# Designing an antibody against ribosomal protein bL21

The target is the bacterial large ribosomal subunit protein bL21: MYAVINFKGHQYKVKEGDKFVVNRLETEEGKNLTVKEVLMTFDEAETDIKVGHPFVEGGKVELKVLSHRLGDKIRVFKMKAKKRYMRNKGHRQNETVVEVVKIG

The starting antibody Fv, numbered sequentially along each chain, is: VH: DVQLVESGGGLVQPGGSRKLSCAASGFDFKYSAFHWVRQAPEKGLEWVAYILQGGVLKYYADTVKGRFTISRDNPKNTLFLQMTSLRSEDTAMYYCARGAEIGGRTKGYMDVWGAGTTVTVSS VL: DIQLTQSPASLAVSLGQRVTISCRASESLYYNGKNLLQWYQQKPGQPPKLLIYAASNLASGVPARFSGSGSGTDFSLNIHPVEEDDIAMYFCQQSLNGKRTFGGGTKLEIK

Backbone model:
Amino acid sequence: MYAVINFKGHQYKVKEGDKFVVNRLETEEGKNLTVKEVLMTFDEAETDIKVGHPFVEGGKVELKVLSHRLGDKIRVFKMKAKKRYMRNKGHRQNETVVEVVKIG
Amino acid sequence: DVQLVESGGGLVQPGGSRKLSCAASGFDFKYSAFHWVRQAPEKGLEWVAYILQGGVLKYYADTVKGRFTISRDNPKNTLFLQMTSLRSEDTAMYYCARGAEIGGRTKGYMDVWGAGTTVTVSS
Amino acid sequence: DIQLTQSPASLAVSLGQRVTISCRASESLYYNGKNLLQWYQQKPGQPPKLLIYAASNLASGVPARFSGSGSGTDFSLNIHPVEEDDIAMYFCQQSLNGKRTFGGGTKLEIK
């Protein structure tokens, strides 16, 4: 079972067990959150796709917060350009890793 | 009335590029899936590409994969087909078509078709 | 890829006659209780138009003189009685997997 969800302004194609990175969430590590903005659901065959108008009725995806972390990508640009102070002032991107626990 | 209108066809040299457009009206574009289907002169129909409602899910025929890109602009009710590395065998009438939906499920067949736009790949 | 073989390639009949067009698939089109085979009509100079979906269901606005039948790998489009407006190419199409395939087409003419 797959879903396409709208989450924090982005769309994700997900299945149970998937892990992906988003901008930092306020939800505590180890806690779950529910996404109800489910745009579509389908099986691996992709032959018959249930679609929302805008969201699939009764659709939900459960995410588990696995960890919060600082990213490296923006830090590299800031370290090159400016000062140590700029580098240390949180120019590293705050991220959250989530796991898809359940679809439906 | 439900309507699809293709544009952007014409003559192009081998190796060239062309972007087709399909303007939709008379229905809520963002809740529909769309196809491109082509028909070479004196030949049958060949499915080219498919895009679902959010634009996240896209599918291509093997004959065009890596060369063609399907996309959509939901605010403007417009479907696109970006074609690159064009070959003589890409010469065809190109149709856009709306994917059928029954009972909240998008089907793999087309219930509304445009009139088509011709792409001719010739030196 | 699923191959669809249509027969005959062309035919000519008198008004009021019955026409049967055959479509054979290289593998079963049965999925989740349905046969995923469609029929389209394409009149000269016009885009295709959906006639039949899921083997036997009439699309909206299609006259009852069109019908579809078959299952698995063998399907038929029937037209009775044939009218002058039926001069067209007819294509079958499978929707079982992501690679949609069309049959080669059948040209119908009126004597």

All structures and binding outcomes here are computed predictions, not measurements.

## Contacts along the target's loop

How does heavy Y59V + E101D + R105Y + light Y31F look for predicted binding? Heavy Tyr59 hydrogen-bonds to the target's Glu46, heavy Glu101 to His53, and light Tyr31 to Asp43, while heavy Arg105 lies against Asp48, Ile49 and Lys50. (Residues with no chain name are the target's.)

Poor; it deteriorates sharply, and no reliable pose emerges. Losing several polar groups together may be responsible.

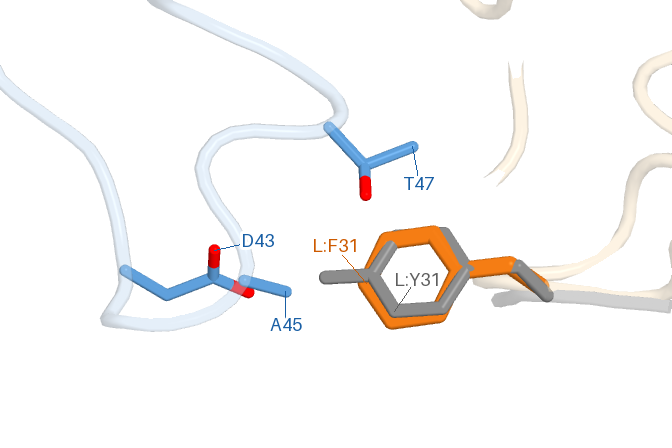
Light Y31F near Asp43, Ala45 and Thr47, overlaid on the earlier pose, with the old side chain gray, the new orange and the target blue. Each close-up shows one of several predicted models, with close polar atoms joined by dashes; some don't hold up in repeat predictions, and the text doesn't count them.

Light Y31I + L96W is predicted to beat the best design so far: agree or disagree? Light Tyr31 bonds to Asp43 and touches Thr47, which also hydrogen-bonds to light Leu96's backbone.

Disagree; modelled binding is far worse, with no dependable pose. Isoleucine cannot bond to Asp43, and tryptophan may crowd the loop.

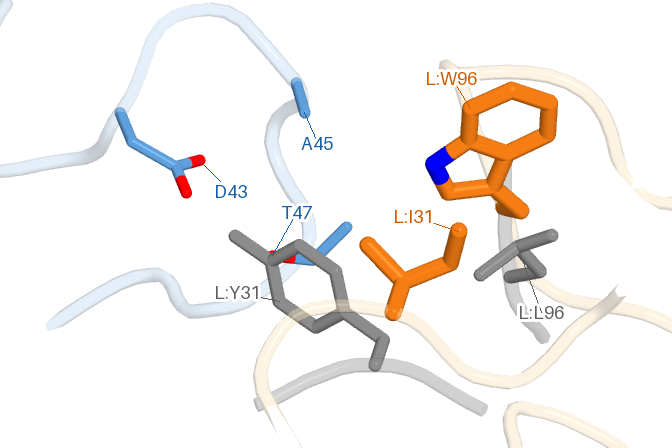
Light Y31I + L96W near Asp43, Ala45 and Thr47.

## Heavy CDR2 and CDR3

Does heavy L52Y + G104F improve predicted binding, or is it a liability? Heavy Leu52 rests on Met40 and Ile49, and heavy Gly104 pairs backbones with Val51.

It is a large liability. The pose is too uncertain to show why.

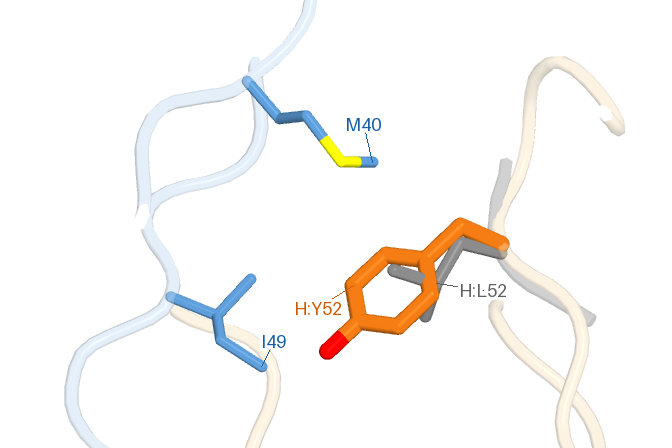
Heavy L52Y near Met40 and Ile49.

What is the binding forecast for heavy Y31M + L57Y + R105Y + light L96T? Heavy Tyr31 covers His53 and Pro54, and heavy Leu57 nestles among Val4, Lys13, Met40 and Phe42. Heavy Arg105 and light Leu96 meet the loop from Thr47 to Lys50.

Poor; predicted binding falls steeply, with no trustworthy pose. Heavy R105Y recurs from the first variant, making it one suspect.

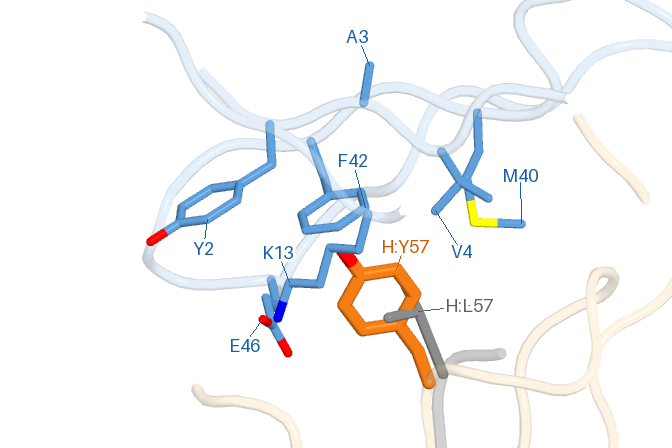
Heavy L57Y near Val4, Lys13, Met40 and Phe42, overlaid on the earlier pose.

Would you agree that heavy L57F + T106V + light Y31W should bind better? Heavy Leu57 sits by Met40 and Phe42, heavy Thr106 pairs backbones with Ile49, and light Tyr31 bonds to Asp43.

No; it is predicted to bind worse, and its pose is uncertain. A ring may fit badly at heavy 57, and light 31 again loses its hydroxyl.

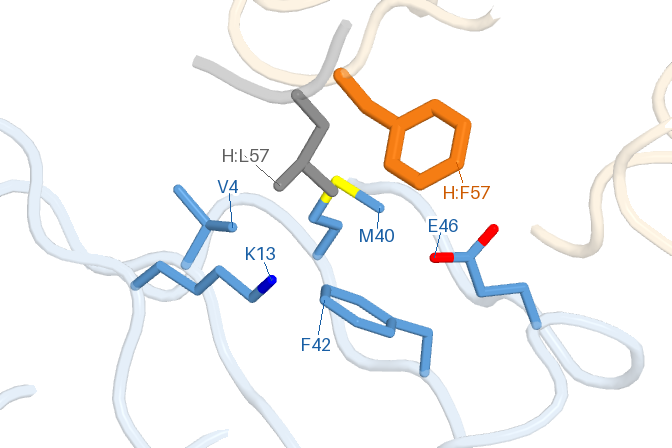
Heavy L57F near Val4, Lys13, Met40 and Phe42.

Does heavy G54Y + G104Y + light G98Q help or hinder? Heavy Gly54 grazes Gln11 and Met40, heavy Gly104 pairs backbones with Val51, and light Gly98 makes no lasting contact.

It improves predicted binding, and all three mutations carry forward. In a shifted pose, heavy Tyr54 meets Val4, Leu39 and Met40, heavy Tyr104 adds packing on His53, and light Gln98 reaches Ile49. The added side chains probably bury more surface.

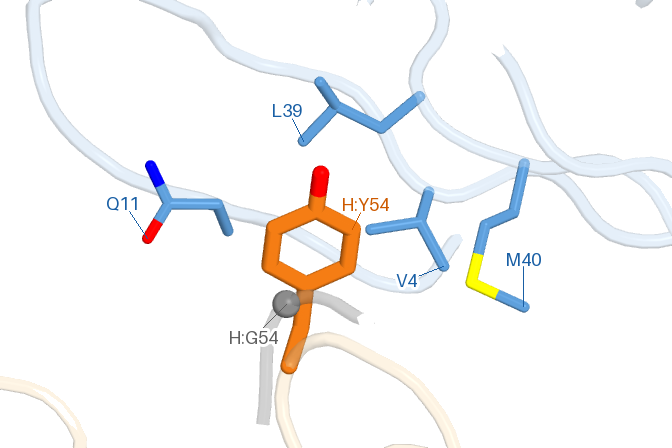
Heavy G54Y near Val4, Gln11, Leu39 and Met40.

How does heavy Q53P + L57I + G99P + T106I look? Heavy Gln53 touches Val51, heavy Leu57 now meets Phe42, Glu46 and Ile49, and heavy Thr106 bonds to Ile49. Heavy Gly99 has no steady partner.

Promising: predicted binding improves, and all four are kept. The pose shifts again, placing heavy Pro53 on Met40 and Val51, heavy Ile57 on Lys13 and Phe42, and heavy Ile106 on Val51. Nonpolar packing may help, as may loop stiffening by the prolines.

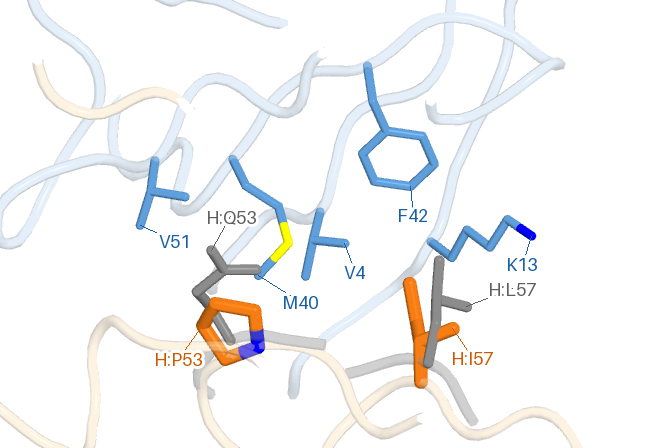
Heavy L57I + Q53P near Lys13, Met40, Phe42 and Val51, with the old binder overlaid on the new pose.

Heavy Y54G + Y104G + I106V should outdo the best design so far: true or false? Heavy Tyr54 contacts Leu39, Met40 and Pro54, heavy Tyr104 contacts Val51 and His53, and heavy Ile106 contacts Ile49 and Val51.

False; modelled binding is worse. The backbone bonds to Ile49 and Val51 survive, and valine keeps isoleucine's contacts, so the missing rings are the likelier cause.

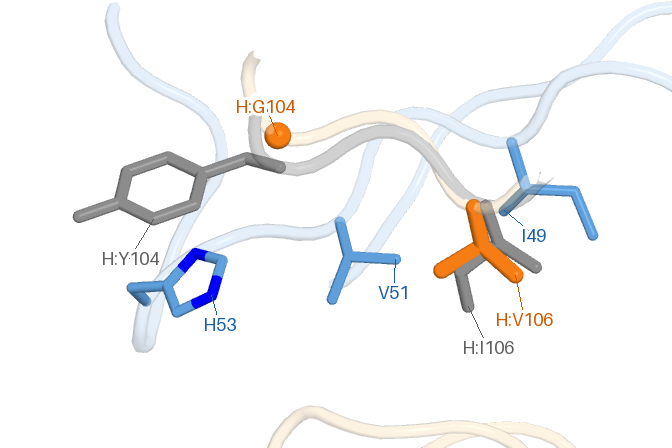
Heavy I106V + Y104G near Ile49, Val51 and His53.

## Around the rim

Is light L36P + L96N an asset or a liability? Light Leu36 leans on Thr47, while light Leu96 now only brushes Ala45 and Thr47.

Neither; it is predicted to be neutral and is set aside. Proline loses Thr47, but heavy Gly108 gains a backbone bond there, perhaps compensating.

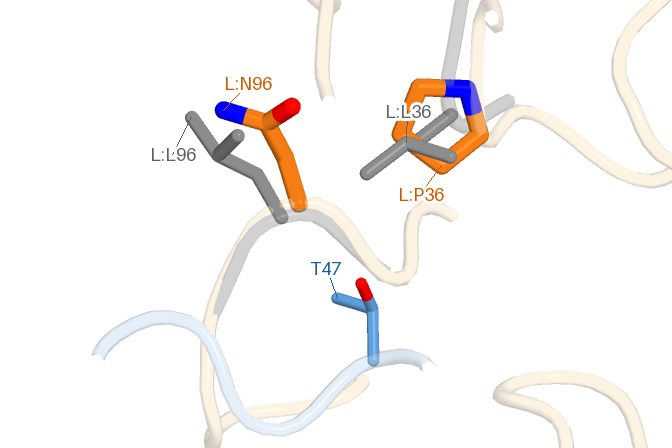
Light L96N + L36P near Thr47.

What would you expect from heavy Y59W + light L36M? Heavy Tyr59 hydrogen-bonds to Lys13 and Glu46, and light Leu36 touches Thr47.

Predicted binding is essentially unchanged. Tryptophan loses both bonds, though new light-chain bonds to Glu46 and Thr47 may offset that.

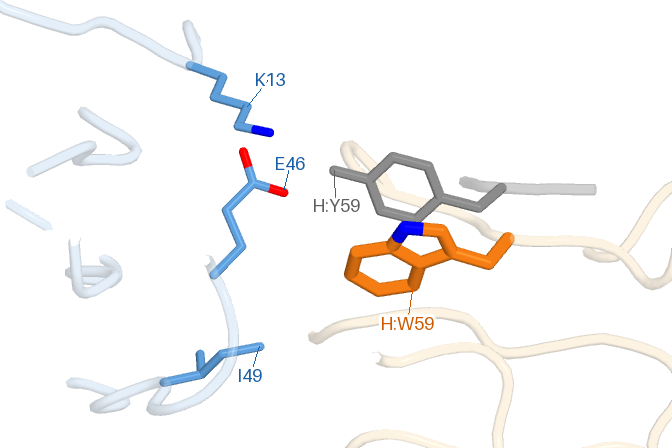
Heavy Y59W near Lys13, Glu46 and Ile49.

Heavy Y31W + Y50L + light N32L should be a better binder: agree or disagree? Heavy Tyr31 spans Val51 through Pro54, heavy Tyr50 skims Ile49, and light Asn32 skims Asp43.

Disagree; it is predicted to be about equal. Tryptophan still covers His53 and Pro54, suggesting that another aromatic ring can serve here.

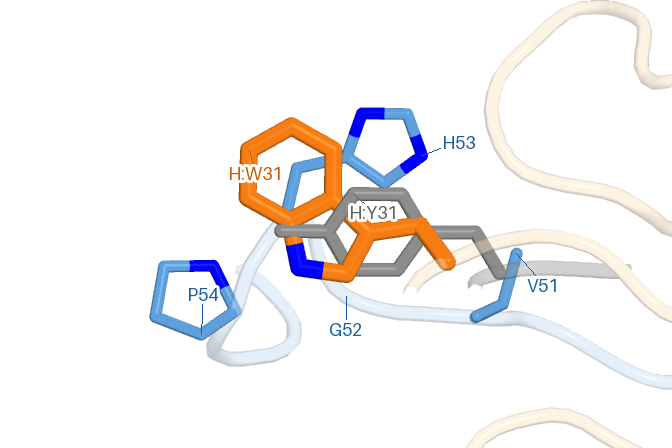
Heavy Y31W near Val51, Gly52, His53 and Pro54.

Does heavy L52Y + I106Y + light L96N help or hurt? Heavy Leu52 touches Met40 and Ile49, heavy Ile106 touches Ile49 and Val51, and light Leu96 grazes Ala45 and Thr47.

Neither; predicted binding holds. Heavy Tyr52 bonds to Glu46 and both new rings reach Met40, but heavy Tyr54 loses Met40, so gains and losses may cancel. Tyrosine at heavy 52 appears tolerable in this setting.

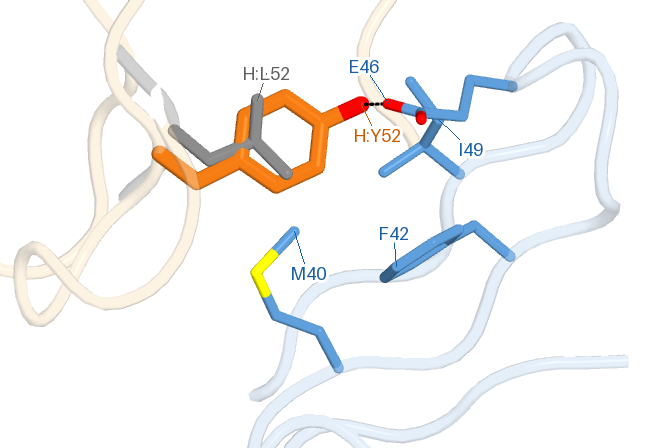
Heavy L52Y near Met40, Phe42, Glu46 and Ile49.

## Heavy CDR3 and its neighbours

How does heavy Y59F + Y104G + I106Q + light L36A look? Heavy Tyr59 bonds to Lys13 and Glu46, heavy Tyr104 covers His53, heavy Ile106 touches Val51, and light Leu36 touches Thr47.

Poor; predicted binding deteriorates. Only the Val51 contact persists among these, and heavy Arg105 loses its salt bridge to Asp48. Both variants with heavy Y104G fare worse, hinting that this ring matters.

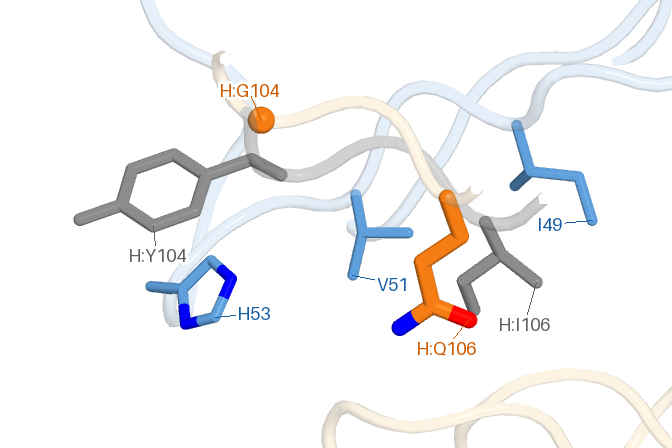
Heavy I106Q + Y104G near Ile49, Val51 and His53.

Would you agree that heavy Y31K + Y50G + P53V + Y104W should bind better? Heavy Tyr31 spans Val51 through Pro54, heavy Tyr50 brushes Ile49, heavy Pro53 meets Met40 and Val51, and heavy Tyr104 meets Val51 and His53.

No; modelled binding is far worse. Valine and tryptophan preserve their contacts, but lysine and glycine make none, and heavy Lys107 loses its salt bridge to Asp48. Losing the ring at heavy 31 plausibly contributes.

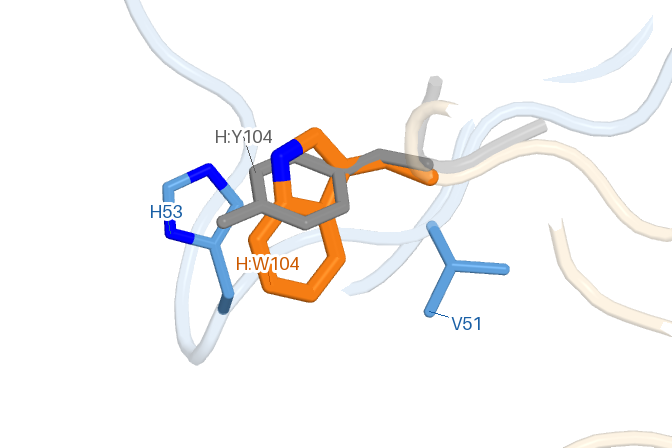
Heavy Y104W near Val51 and His53.

Is heavy E101F + G108V an improvement or a liability? Heavy Glu101 no longer has a steady partner, and heavy Gly108 just reaches Thr47.

It improves predicted binding, and both mutations are kept. Heavy Val108 packs against Thr47, perhaps filling a gap, and heavy Ile106 gains packing on Ile49. Heavy Phe101 makes no lasting contact, so its role is unexplained.

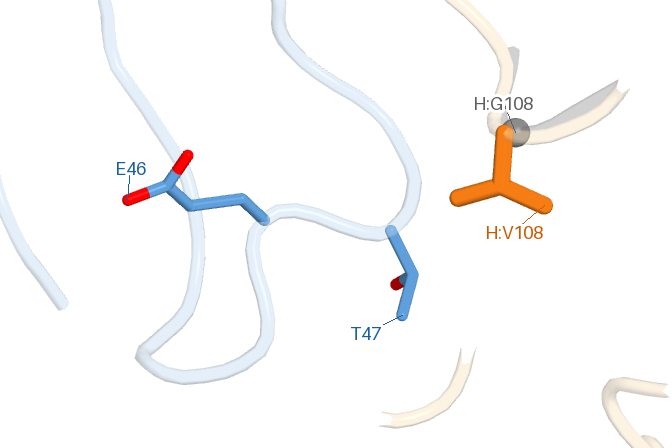
Heavy G108V near Glu46 and Thr47.

What is the outlook for heavy K30E + light Y30L? Neither original residue steadily touches the target.

Unremarkable, with predicted binding unchanged. The replacements also stay clear, which probably explains it.

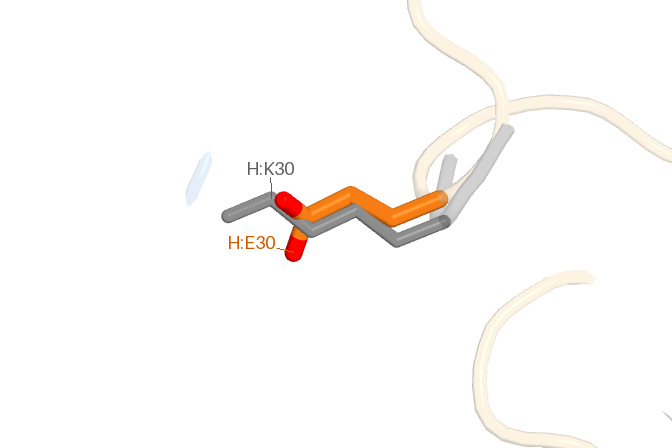
Heavy K30E, with no target residue close enough to draw.

Heavy P53L + V56I + R105Y + K107S should beat the best design so far: true or false? Heavy Pro53 touches Met40, and heavy Val56 touches Val4 and Gln11. Heavy Arg105 and heavy Lys107 both form salt bridges with Asp48.

False; it is predicted to bind far worse. Leucine and isoleucine keep their contacts and tyrosine packs along the loop, but both salt bridges vanish. Packing apparently cannot replace that charge pairing.

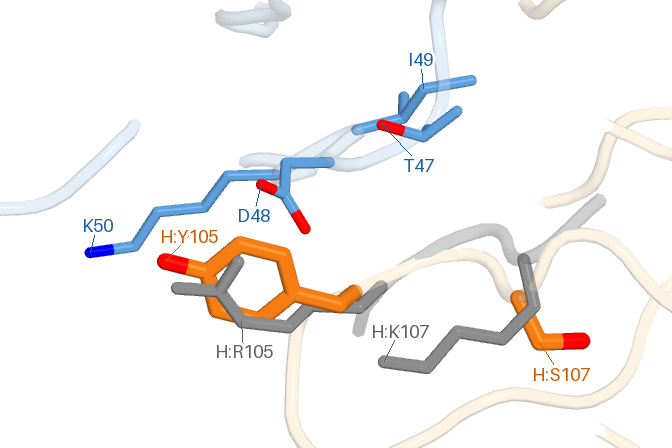
Heavy R105Y + K107S near Thr47, Asp48, Ile49 and Lys50.

Does heavy Y54L + I57L + I106V help or hinder? Heavy Tyr54 rests on Leu39, heavy Ile57 on Lys13 and Phe42, and heavy Ile106 on Ile49 and Val51.

Neither; the prediction is about level. Heavy Leu54 keeps Leu39, heavy Leu57 loosens its contacts, and heavy Val106 keeps Ile49. These sites seem to accept a range of nonpolar side chains.

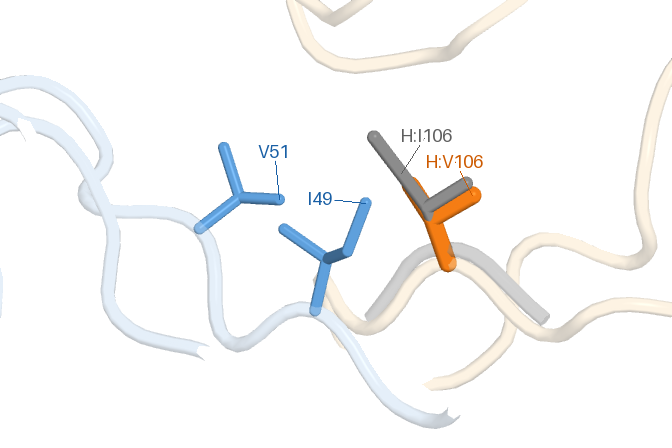
Heavy I106V near Ile49 and Val51.

## What bL21 wants from a binder

The best design overall carries heavy Q53P + G54Y + L57I + G99P + E101F + G104Y + T106I + G108V + light G98Q, and is predicted to bind far better than the start: VH: DVQLVESGGGLVQPGGSRKLSCAASGFDFKYSAFHWVRQAPEKGLEWVAYILPYGVIKYYADTVKGRFTISRDNPKNTLFLQMTSLRSEDTAMYYCARPAFIGYRIKVYMDVWGAGTTVTVSS VL: DIQLTQSPASLAVSLGQRVTISCRASESLYYNGKNLLQWYQQKPGQPPKLLIYAASNLASGVPARFSGSGSGTDFSLNIHPVEEDDIAMYFCQQSLNQKRTFGGGTKLEIK

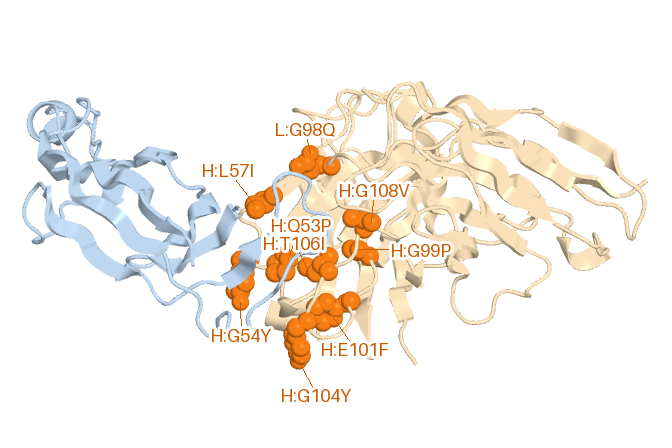
The final complex, with the target pale blue, the binder pale orange and mutated side chains as orange spheres.

The predictions favor a heavy CDR3 that pairs backbones with Ile49 and Val51 through positions 106 and 104, with positive side chains at heavy 105 and 107 facing Asp48. They favor aromatic rings at heavy 31 and 104 beside His53, and nonpolar packing from heavy 52–54, 56 and 57 across Ile49, Met40, Leu39, Val4 and Phe42. At the loop's acidic end, light Tyr31 bonds to Asp43, heavy Tyr59 and light Gln98 bond to Glu46, and heavy Val108 covers Thr47.

The predictions disfavor losing the charges facing Asp48, removing the rings at heavy 31 or 104, replacing light Tyr31, and putting a ring at heavy 57. Because every mutation was tested alongside others, these preferences remain inferences.